# Minibinder replacements against restriction endonuclease subunit S

The target was restriction endonuclease subunit S from Mesomycoplasma ovipneumoniae.

Target sequence: MILITSKTYRHTHTHRERERERERAASQAEIENLYLNTVWKEFRIEEIFEIKNTYGFDANKVEIYDKQIKGTFPYIGRQTKNNGVRGYIIENEKYLNLGNRITFSQVNFACFYQKEKFFSSQNIKLLEPKPKYFENFSAKVFLFFVATIQKVVSGFSYQSFSNNKIGNISFYLPINSQKQIDFNFIEKFVILIEKIIVNELWLHTKKLGVYQEIVNGF

Starting binder: VRRLSLREFIEGYSAGSQDGGLLRAMTEAIRKIKEGDDDEREEALRKLGRLFRREGMIDDDDDDDDD

In silico complex, binder last:
């Protein structure tokens, strides 16, 4: 009957919230311990990636769609939001860049992971993993590098960087006991970060007072 | 010696995560709930409901799972 359901709902709701807080705290403790117990070493972009040019389409000479429709691909510019996507265009496929690349704007350092094929505007460089690292780069590994590079370049004064200057950008990476880049650490680290953020967003829906609307399915 | 702090990494990761995963979907839906019109808000609530059910993130009314 309804009364039992209401009682169980309120008890379960409070208990569930405490469980999710414990899970968040456990994930936080795990990632802090992982971070503290890992050795870090400085690497340059050019040690990990090939820096490649793109064919740049001038925005004034292409039709830009606001949404992805059939036949279009993302048009990547120097936008600092929306994953660098200015819009979607149709152009000759010979200029279509392969996915699983990082786009890097040489003028304002906008840096994003592109999972899918895309077209570029002017001044967009590709960071492509060197062959020896190719099989180590999952999407999560790419996103680790994007976050790391973005924070490093956020302190730079804007000016046009040559490939040589881009290649000399450096950052710290975790290394294993064999002094090699610890890609297993990177993958685990990203998984834990995503768990923490998802749990924070879930708790935020409760604090906003919208959680019941979400679960009730209106 | 400019190793990112954990906080700095989380901030950068949240801003740059664009692979269409659960995190991006939740963040965008919450934004629409806060800033969208009535139709956008309604759609976002339904989307979060589907995401929460799929990911096991809903406290079930008759669920006494404490494990």
């Amino acid at each position: 009957m309804i009364l039992i359901t209401s009682k169980t709902y309120r008890h379960t709701h409070t208990h569930r919230e405490r469980e999710r807080e414990r899970e968040r705290a456990a994930s936080q403790a795990e990632i802090e311990n992982l971070y503290l117990n890992t050795v870090w070493k400085e690497f340059r972009i050019e040690e990990i990636f090939e820096i490649k040019n793109t064919y740049g389409f001038d925005a004034n000479k292409v039709e830009i769609y606001d949404k992805q429709i059939k036949g279009t691909f993302p048009y990547i510019g120097r936008q600092t939001k929306n994953n660098g996507v200015r819009g979607y265009i149709i152009e000759n496929e010979k200029y279509l860049n392969l996915g699983n690349r990082i786009t890097f704007s040489q003028v304002n350092f906008a840096c994003f992971y592109q999972k899918e094929k895309f077209f570029s505007s002017q001044n967009i460089k590709l960071l492509e993993p060197k062959p020896k690292y190719f099989e180590n780069f999952s999407a999560k590994v790419f996103l680790f590098f994007v976050a790391t590079i973005q924070k490093v370049v956020s302190g730079f004064s804007y000016q046009s960087f040559s490939n040589n200057k881009i290649g000399n950008i450096s950052f710290y990476l975790p290394i294993n006991s064999q002094k090699q880049i610890d890609f297993n650490f990177i993958e685990k680290f990203v998984i834990l970060i995503e768990k923490i953020i998802v749990n924070e967003l879930w708790l935020h829906t409760k604090k906003l007072g919208v959680y019941q609307e979400i679960v009730n399915g209106f | 010696v400019r190793r990112l702090s954990l906080r700095e990494f989380i901030e950068g990761y949240s801003a740059g995560s664009q692979d269409g995963g659960l995190l991006r979907a939740m963040t965008e839906a919450i934004r629409k709930i806060k800033e969208g019109d009535d139709d956008e808000r309604e759609e976002a609530l339904r989307k979060l409901g589907r995401l929460f059910r799929r990911e096991g993130m809903i406290d079930d009314d008759d669920d006494d799972d404490d494990d």

All structures and binding effects described here were computed, not measured.

## R3E + D60Q + D61Q + D66L

Binder Arg3, in the N-terminal loop, lay against target Tyr35, Trp40 and Tyr172, while the three tail aspartates made little or no contact. The candidate ranked lower than the starting design and could not be placed reliably. Glutamate may suit that aromatic patch less than a long, positive side chain, though its effect was not isolated.

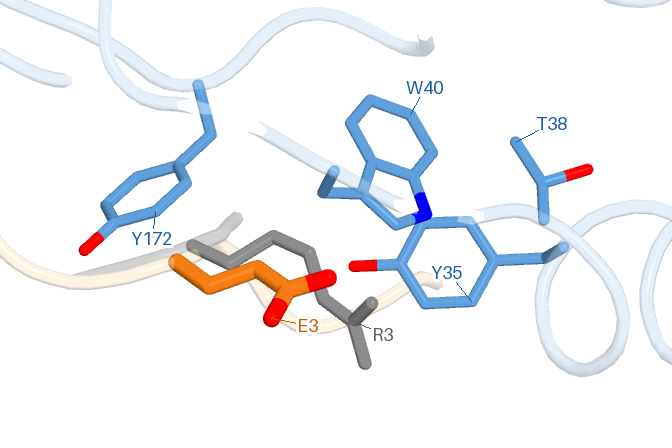
R3E near target Tyr35, Trp40 and Tyr172, with the old side chain gray, the new one orange and target residues blue. Throughout, dashed lines are the polar contacts of just the one model drawn; some don't hold up in repeat predictions, and the text doesn't count them.

## D19R + D59E

In the binder's loops, Asp19 touched target Leu143, and Asp59 met target Arg16, Trp202 and Tyr211 and formed a salt bridge with Lys206. The pair was expected to hurt binding. Arg19 found no stable partner, and Glu59 paired with target Arg20 instead of Lys206, so the longer acid may have fitted less well.

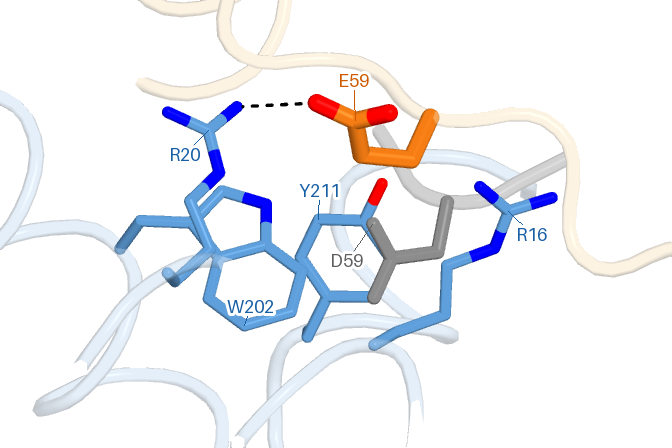
D59E near target Arg16, Arg20, Trp202 and Tyr211, with the old binder laid onto the new pose.

## D19R + L22S

Binder Asp19, beside target Leu143, was replaced along with loop residue Leu22, which rested on target Val198. This candidate ranked higher and became the running best. Neither new residue held a contact, but the binder shifted, bringing its Tyr13 and Ser14 onto target Ile197 and its Leu23 onto target Glu194. A more polar loop may have let the neighboring helices settle better.

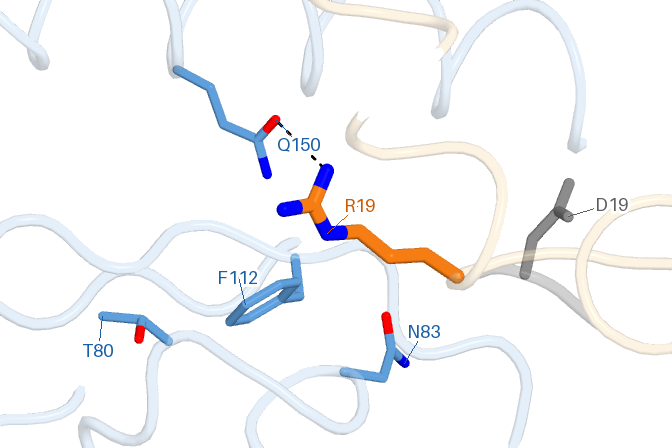
D19R near target Thr80, Asn83 and Phe112, with the old binder laid onto the new pose.

## I30T + K34L + F52N + R53E

On binder helix 2, Ile30 touched target Leu201 and His204, and Lys34 touched Leu208. On helix 3, Phe52 covered target Val198, Leu201, Trp202 and Thr205, and Arg53 hydrogen-bonded to the target's Val215 backbone. Predicted binding was far weaker, and no dependable pose emerged. Polar side chains at 30 and 52 probably matched this largely hydrophobic surface poorly.

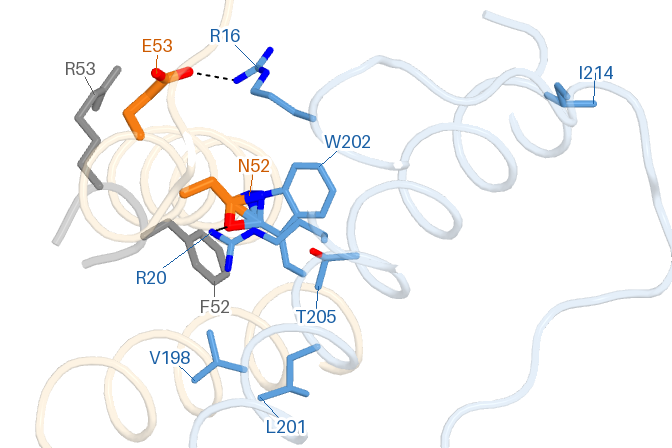
F52N + R53E near target Val198, Leu201, Trp202 and Thr205.

## S5M + L6R + M26L + D59Y

Binder Ser5 grazed target Tyr35, and Leu6, on helix 1, sat among target Ile31, Glu32, Tyr35 and Phe189. Met26, on helix 2, touched target Val198 and Leu201, while Asp59 now paired with target Arg16 and Arg20. The candidate ranked lower.

In a shifted pose, Met5 reached target Tyr172, Arg6 kept only Tyr35 and Leu26 merely brushed Leu201. Tyr59 made packing contacts and hydrogen bonds but no salt bridges. Lost hydrophobic packing and charge pairing may have outweighed the gains.

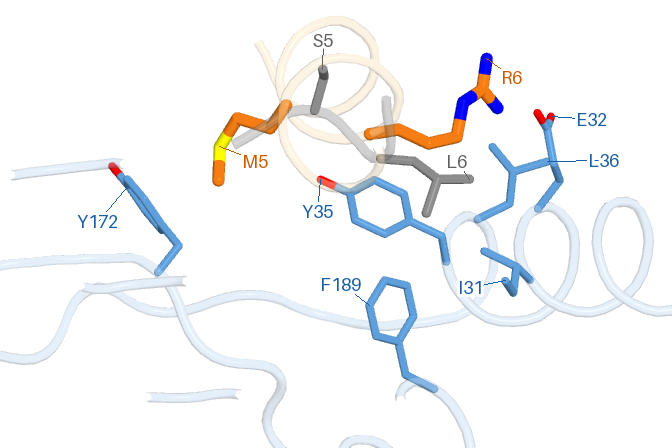
S5M + L6R near target Ile31, Tyr35, Tyr172 and Phe189.

## L6Y + E55V + I58D

Binder Leu6 occupied the site around target Ile31 and Phe189, Glu55 on helix 3 touched target Val198, and loop residue Ile58 touched target Val215. The replacements were expected to hurt greatly. With no reliable pose the cause was uncertain, but tyrosine may have crowded the leucine site, and aspartate would have put a charge against valine.

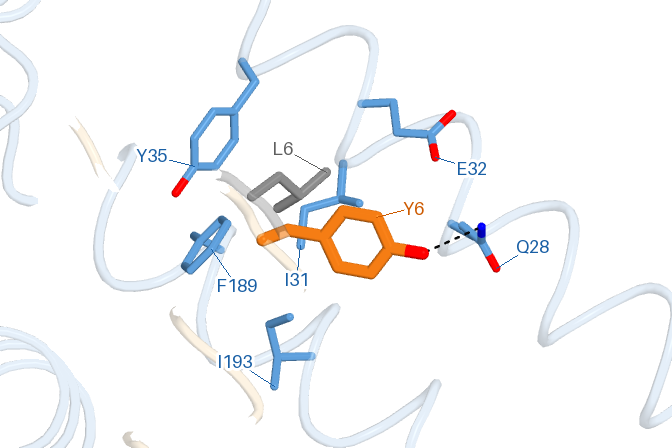
L6Y near target Ile31, Glu32, Tyr35 and Phe189.

## L6P + F9W

Binder Leu6 shared target Phe189 with Phe9, one helical turn along, which also met target Phe144, Ala147 and Ile193. This candidate was predicted to bind more weakly. Trp9 kept those partners and added target Thr148, but Pro6 lost Phe189, and the distant binder Phe52 left target Val198 and Leu201. The larger ring apparently did not make up for those losses.

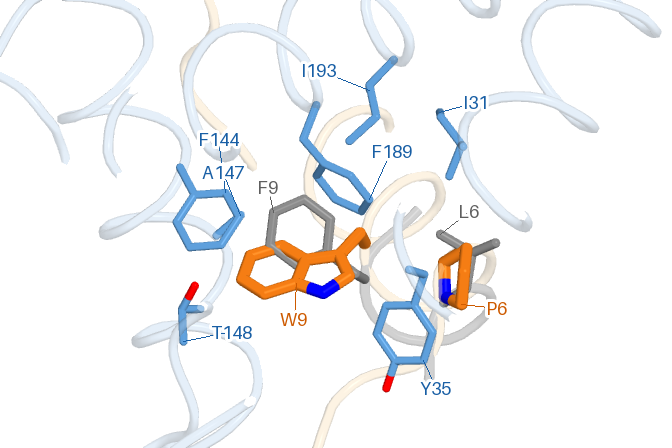
L6P + F9W near target Ile31, Phe144, Thr148 and Phe189.

## F9L + R19I + F52M

Binder Phe9 and Phe52 covered the hydrophobic patches around target Phe144 and Trp202 respectively, whereas Arg19 had no steady partner. The combination ranked lower. As the pose moved, Ile19 found target Ile197 and Val198, but Leu9 lost Ala147 and Ile193, and Met52 touched only Thr205 and Tyr211. Both patches seemed better filled by a phenyl ring.

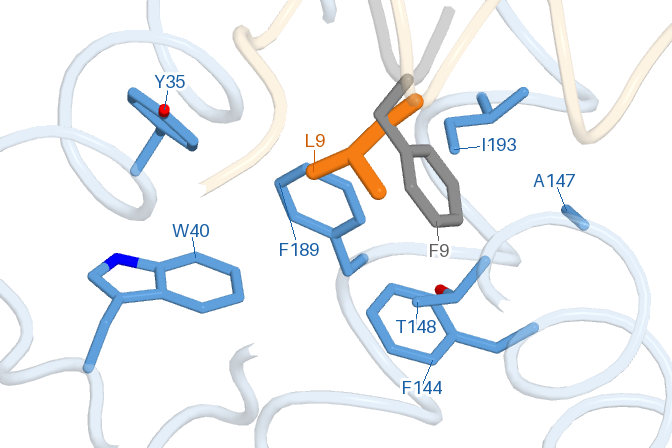
F9L near target Tyr35, Phe144, Ala147, Phe189 and Ile193.

## L23I + L48V + D61E

Leu23 on binder helix 2 touched target Glu194 and Ile197, Leu48 on helix 3 touched target Ile214, and tail residue Asp61 grazed target Arg16. The candidate ranked far lower. Ile23 kept only Ile197, Val48 still met Ile214, and Glu61 had no lasting contact in the altered pose. These modest changes did not explain so large a drop, although beta-branched residues generally favor helices less than leucine does.

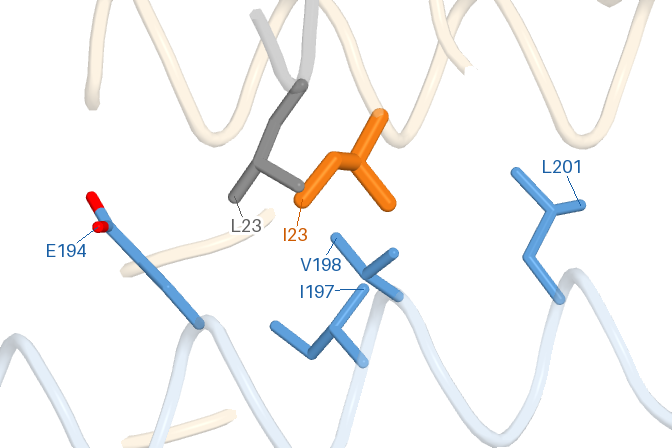
L23I near target Glu194, Ile197, Val198 and Leu201.

## Y13F + R19D + E55R

Tyr13 on binder helix 1 lay against target Leu143, Ala147, Ile193 and Ile197 and hydrogen-bonded to Glu194. Binder Arg19 was unengaged, and Glu55 touched target Val198. Weaker binding was predicted. Phe13 kept most of the packing without the hydrogen bond, Asp19 brushed Leu143, and Arg55 stayed on Val198. The missing hydroxyl was a plausible cause, though either charge reversal could have contributed.

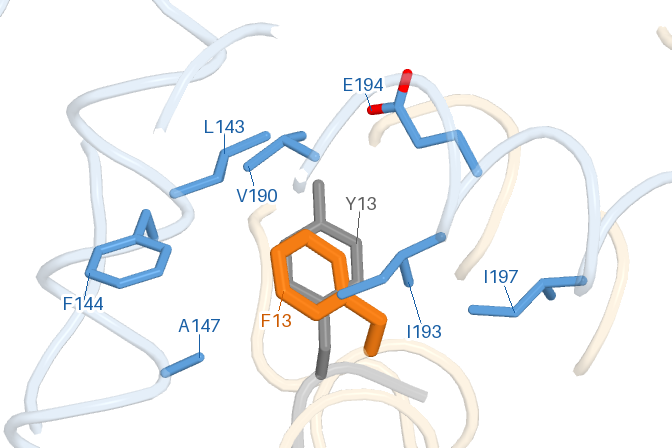
Y13F near target Leu143, Ala147, Ile193 and Glu194.

## G20Q + L23P + R24P + T27F

Binder loop residue Gly20 had no stable contact. Early in helix 2, Leu23 touched target Glu194 and Ile197, Arg24 hydrogen-bonded to target Asn82, and Thr27 hardly reached target Leu201. The set was expected to help and became the running best.

Pro23 added target Val198, Pro24 met Ile197, and Phe27 covered Glu200 and Leu201, while Gln20 stayed free. Elsewhere, binder Glu11 paired with target Lys151, and binder Gln18 engaged target Thr80 and Lys81. Broader nonpolar coverage may explain the gain, and proline is often tolerated near a helix's start.

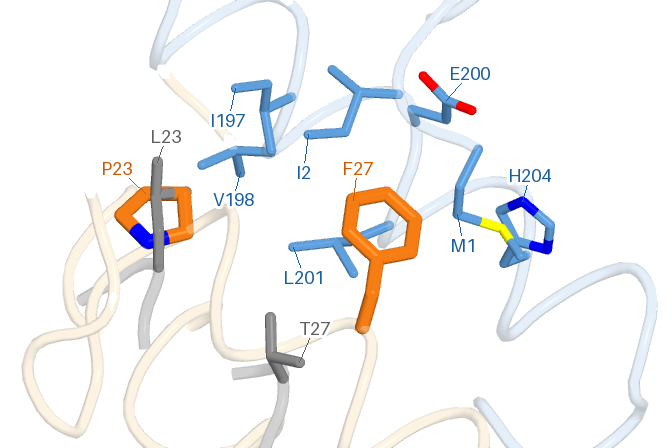
L23P + T27F near target Ile197, Val198, Glu200 and Leu201.

## F9S + M57G

Binder Phe9 filled the site around target Phe144 and Phe189. Loop residue Met57 touched target Arg20, Val198, Asn199 and Trp202, with backbone hydrogen bonds to Trp202 and Tyr211. The candidate was predicted to bind far more weakly and had no trustworthy pose. Removing two large nonpolar side chains probably loosened both ends of the interface.

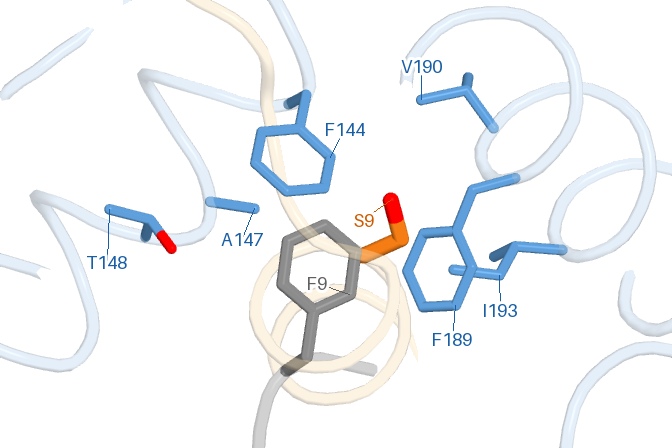
F9S near target Phe144, Ala147, Phe189 and Ile193, with the variant laid onto the earlier design's pose.

## G12L + S14T

On binder helix 1, Gly12 skimmed target Ala147, Gln150 and Lys151, and Ser14 skimmed Ile197. The pair ranked lower. Thr14 stayed marginal, while Leu12 leaned on Lys151, whose salt bridge switched from binder Glu11 to Glu8. Added bulk may have disturbed the arrangement around that lysine.

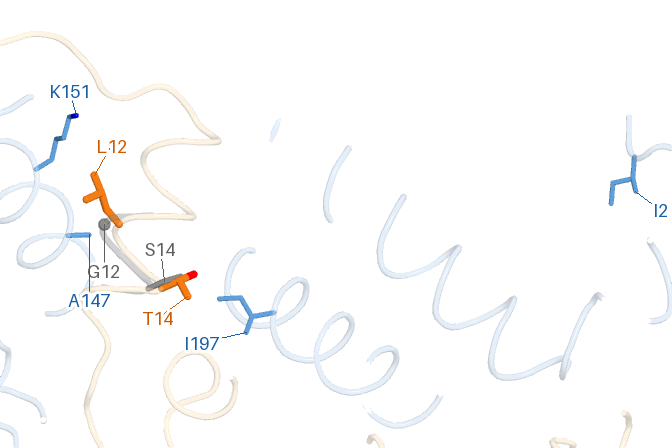
G12L + S14T near target Ala147, Lys151 and Ile197.

## I10L + E11R + F52Y + D59L

On binder helix 1, Ile10 touched target Ile193 and Glu11 paired with target Lys151. Binder Phe52 sat on the patch around target Trp202, and Asp59 paired with target Arg16 and Arg20. These replacements were expected to hurt badly.

Leu10 kept Ile193, and Tyr52 added a hydrogen bond to target Thr205. However, Arg11 put a positive charge beside Lys151, and Leu59 could form no salt bridges, so electrostatics seemed the likeliest cause.

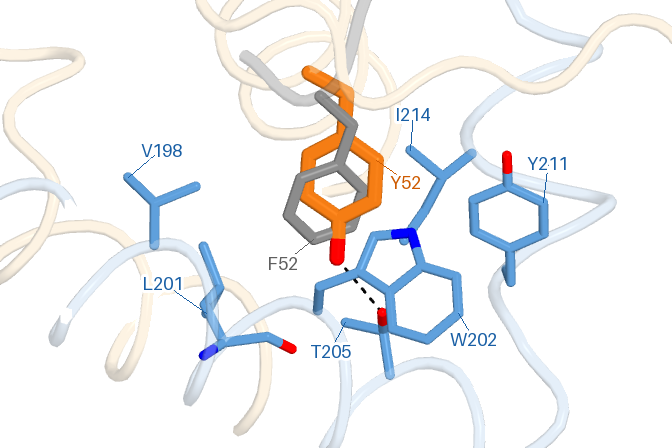
F52Y near target Leu201, Trp202, Thr205 and Tyr211.

## R41N + L45Y

On binder helix 3, Arg41 formed a salt bridge with target Glu213, and Leu45 nestled among target Val210, Ile214 and Phe218. The candidate ranked far lower, and its placement was uncertain. Asparagine lacked the charge for that bridge, and tyrosine may have been too bulky; the two effects could not be separated.

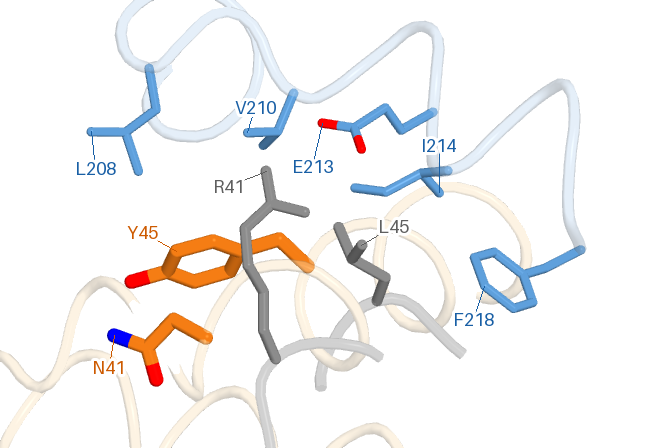
R41N + L45Y near target Val210, Glu213, Ile214 and Phe218, with the variant laid onto the earlier design's pose.

## R3K + M26G + M57V

Binder Arg3 lay on target Trp40 and Tyr172, Met26 touched target Leu201, and Met57 spanned target Arg20, Val198, Asn199 and Trp202. This candidate was predicted to bind more tightly and became the running best.

Lys3 kept the positive charge and added target Tyr35. Val57 held Arg20 and Trp202, with a backbone hydrogen bond to Arg20. Gly26 only brushed Leu201, while binder Ile30 gained target His204. A closer fit at the aromatic patch may have helped, but other contacts were lost, and no single replacement could be credited.

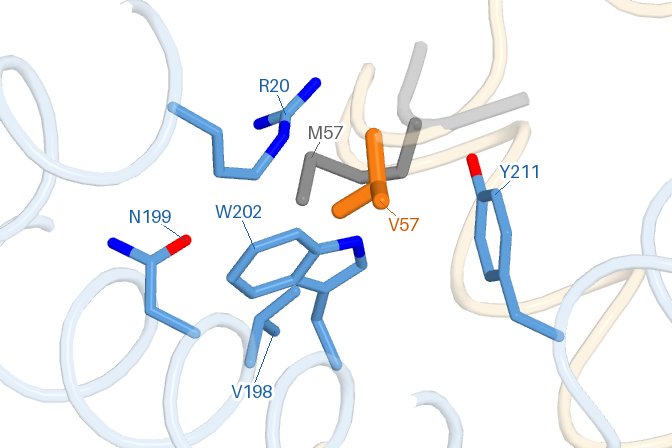
M57V near target Arg20, Val198, Asn199 and Trp202.

## R2V + G26E + D63Y + D67T

Binder Arg2, in the N-terminal loop, Gly26, on helix 2, and Asp63, in the tail, lightly touched target Tyr172, Leu201 and Val215 respectively; binder Asp67 was free. The candidate ranked lower. Tyr63 settled against Val215, while the other three stayed peripheral. Binder Phe52 lost target Val198 and binder Ile58 lost target Tyr211, but gains elsewhere left the result without a clear explanation.

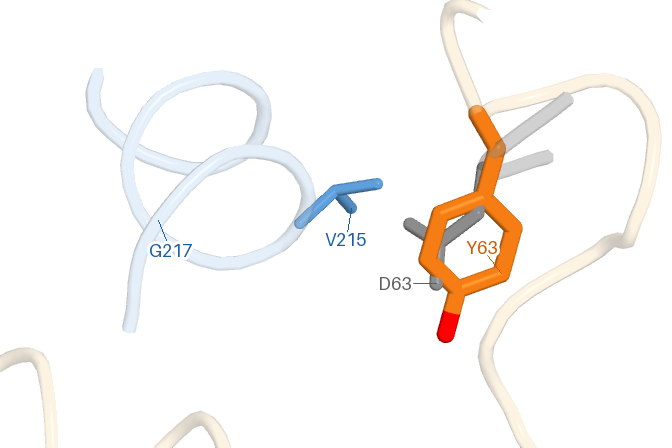
D63Y near target Val215 and Gly217.

## The resulting design

The overall best carried R3K + D19R + G20Q + L22S + L23P + R24P + M26G + T27F + M57V. It ranked far higher than the start, with a confidently predicted interface.

Final binder: VRKLSLREFIEGYSAGSQRQGSPPAGFEAIRKIKEGDDDEREEALRKLGRLFRREGVIDDDDDDDDD

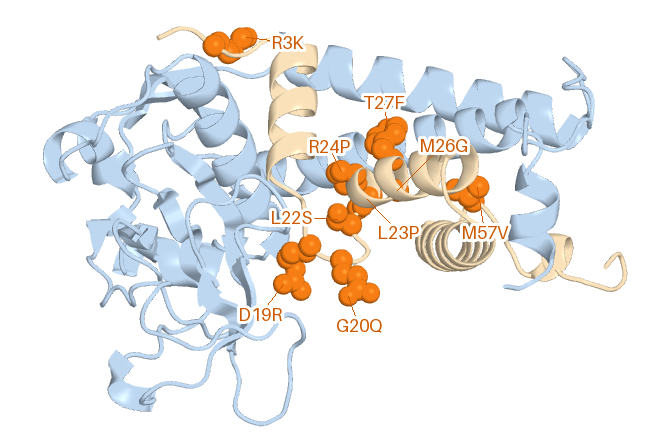
The final complex, with the target pale blue, the binder pale orange and side chains that differ from the start as orange spheres.

## What the predictions favored

The predictions favored well-fitted hydrophobic side chains along the target's helices, although replacements always came in groups, leaving each preference an inference. On binder helix 1, this meant Leu6 and Phe9 around target Phe189, and Tyr13 with its hydroxyl on target Glu194. On helix 2, Pro23 and Phe27 covered target Ile197, Val198 and Leu201. Beyond them, binder Leu45, Leu48, Phe52 and Ile58 gathered around target Ile214, with Phe52 also covering Trp202.

At the edges, the predictions favored complementary charges: binder Glu11 for target Lys151, binder Arg41 for target Glu213, and tail aspartates near target Arg16. Binder position 3 appeared to suit a positive side chain against the target's aromatic rings, while positions 22, 26 and 57 tolerated smaller residues. The changes to avoid were polar residues at the hydrophobic anchors, larger or smaller substitutes for those anchors, added bulk at binder position 12, and a positive charge beside target Lys151.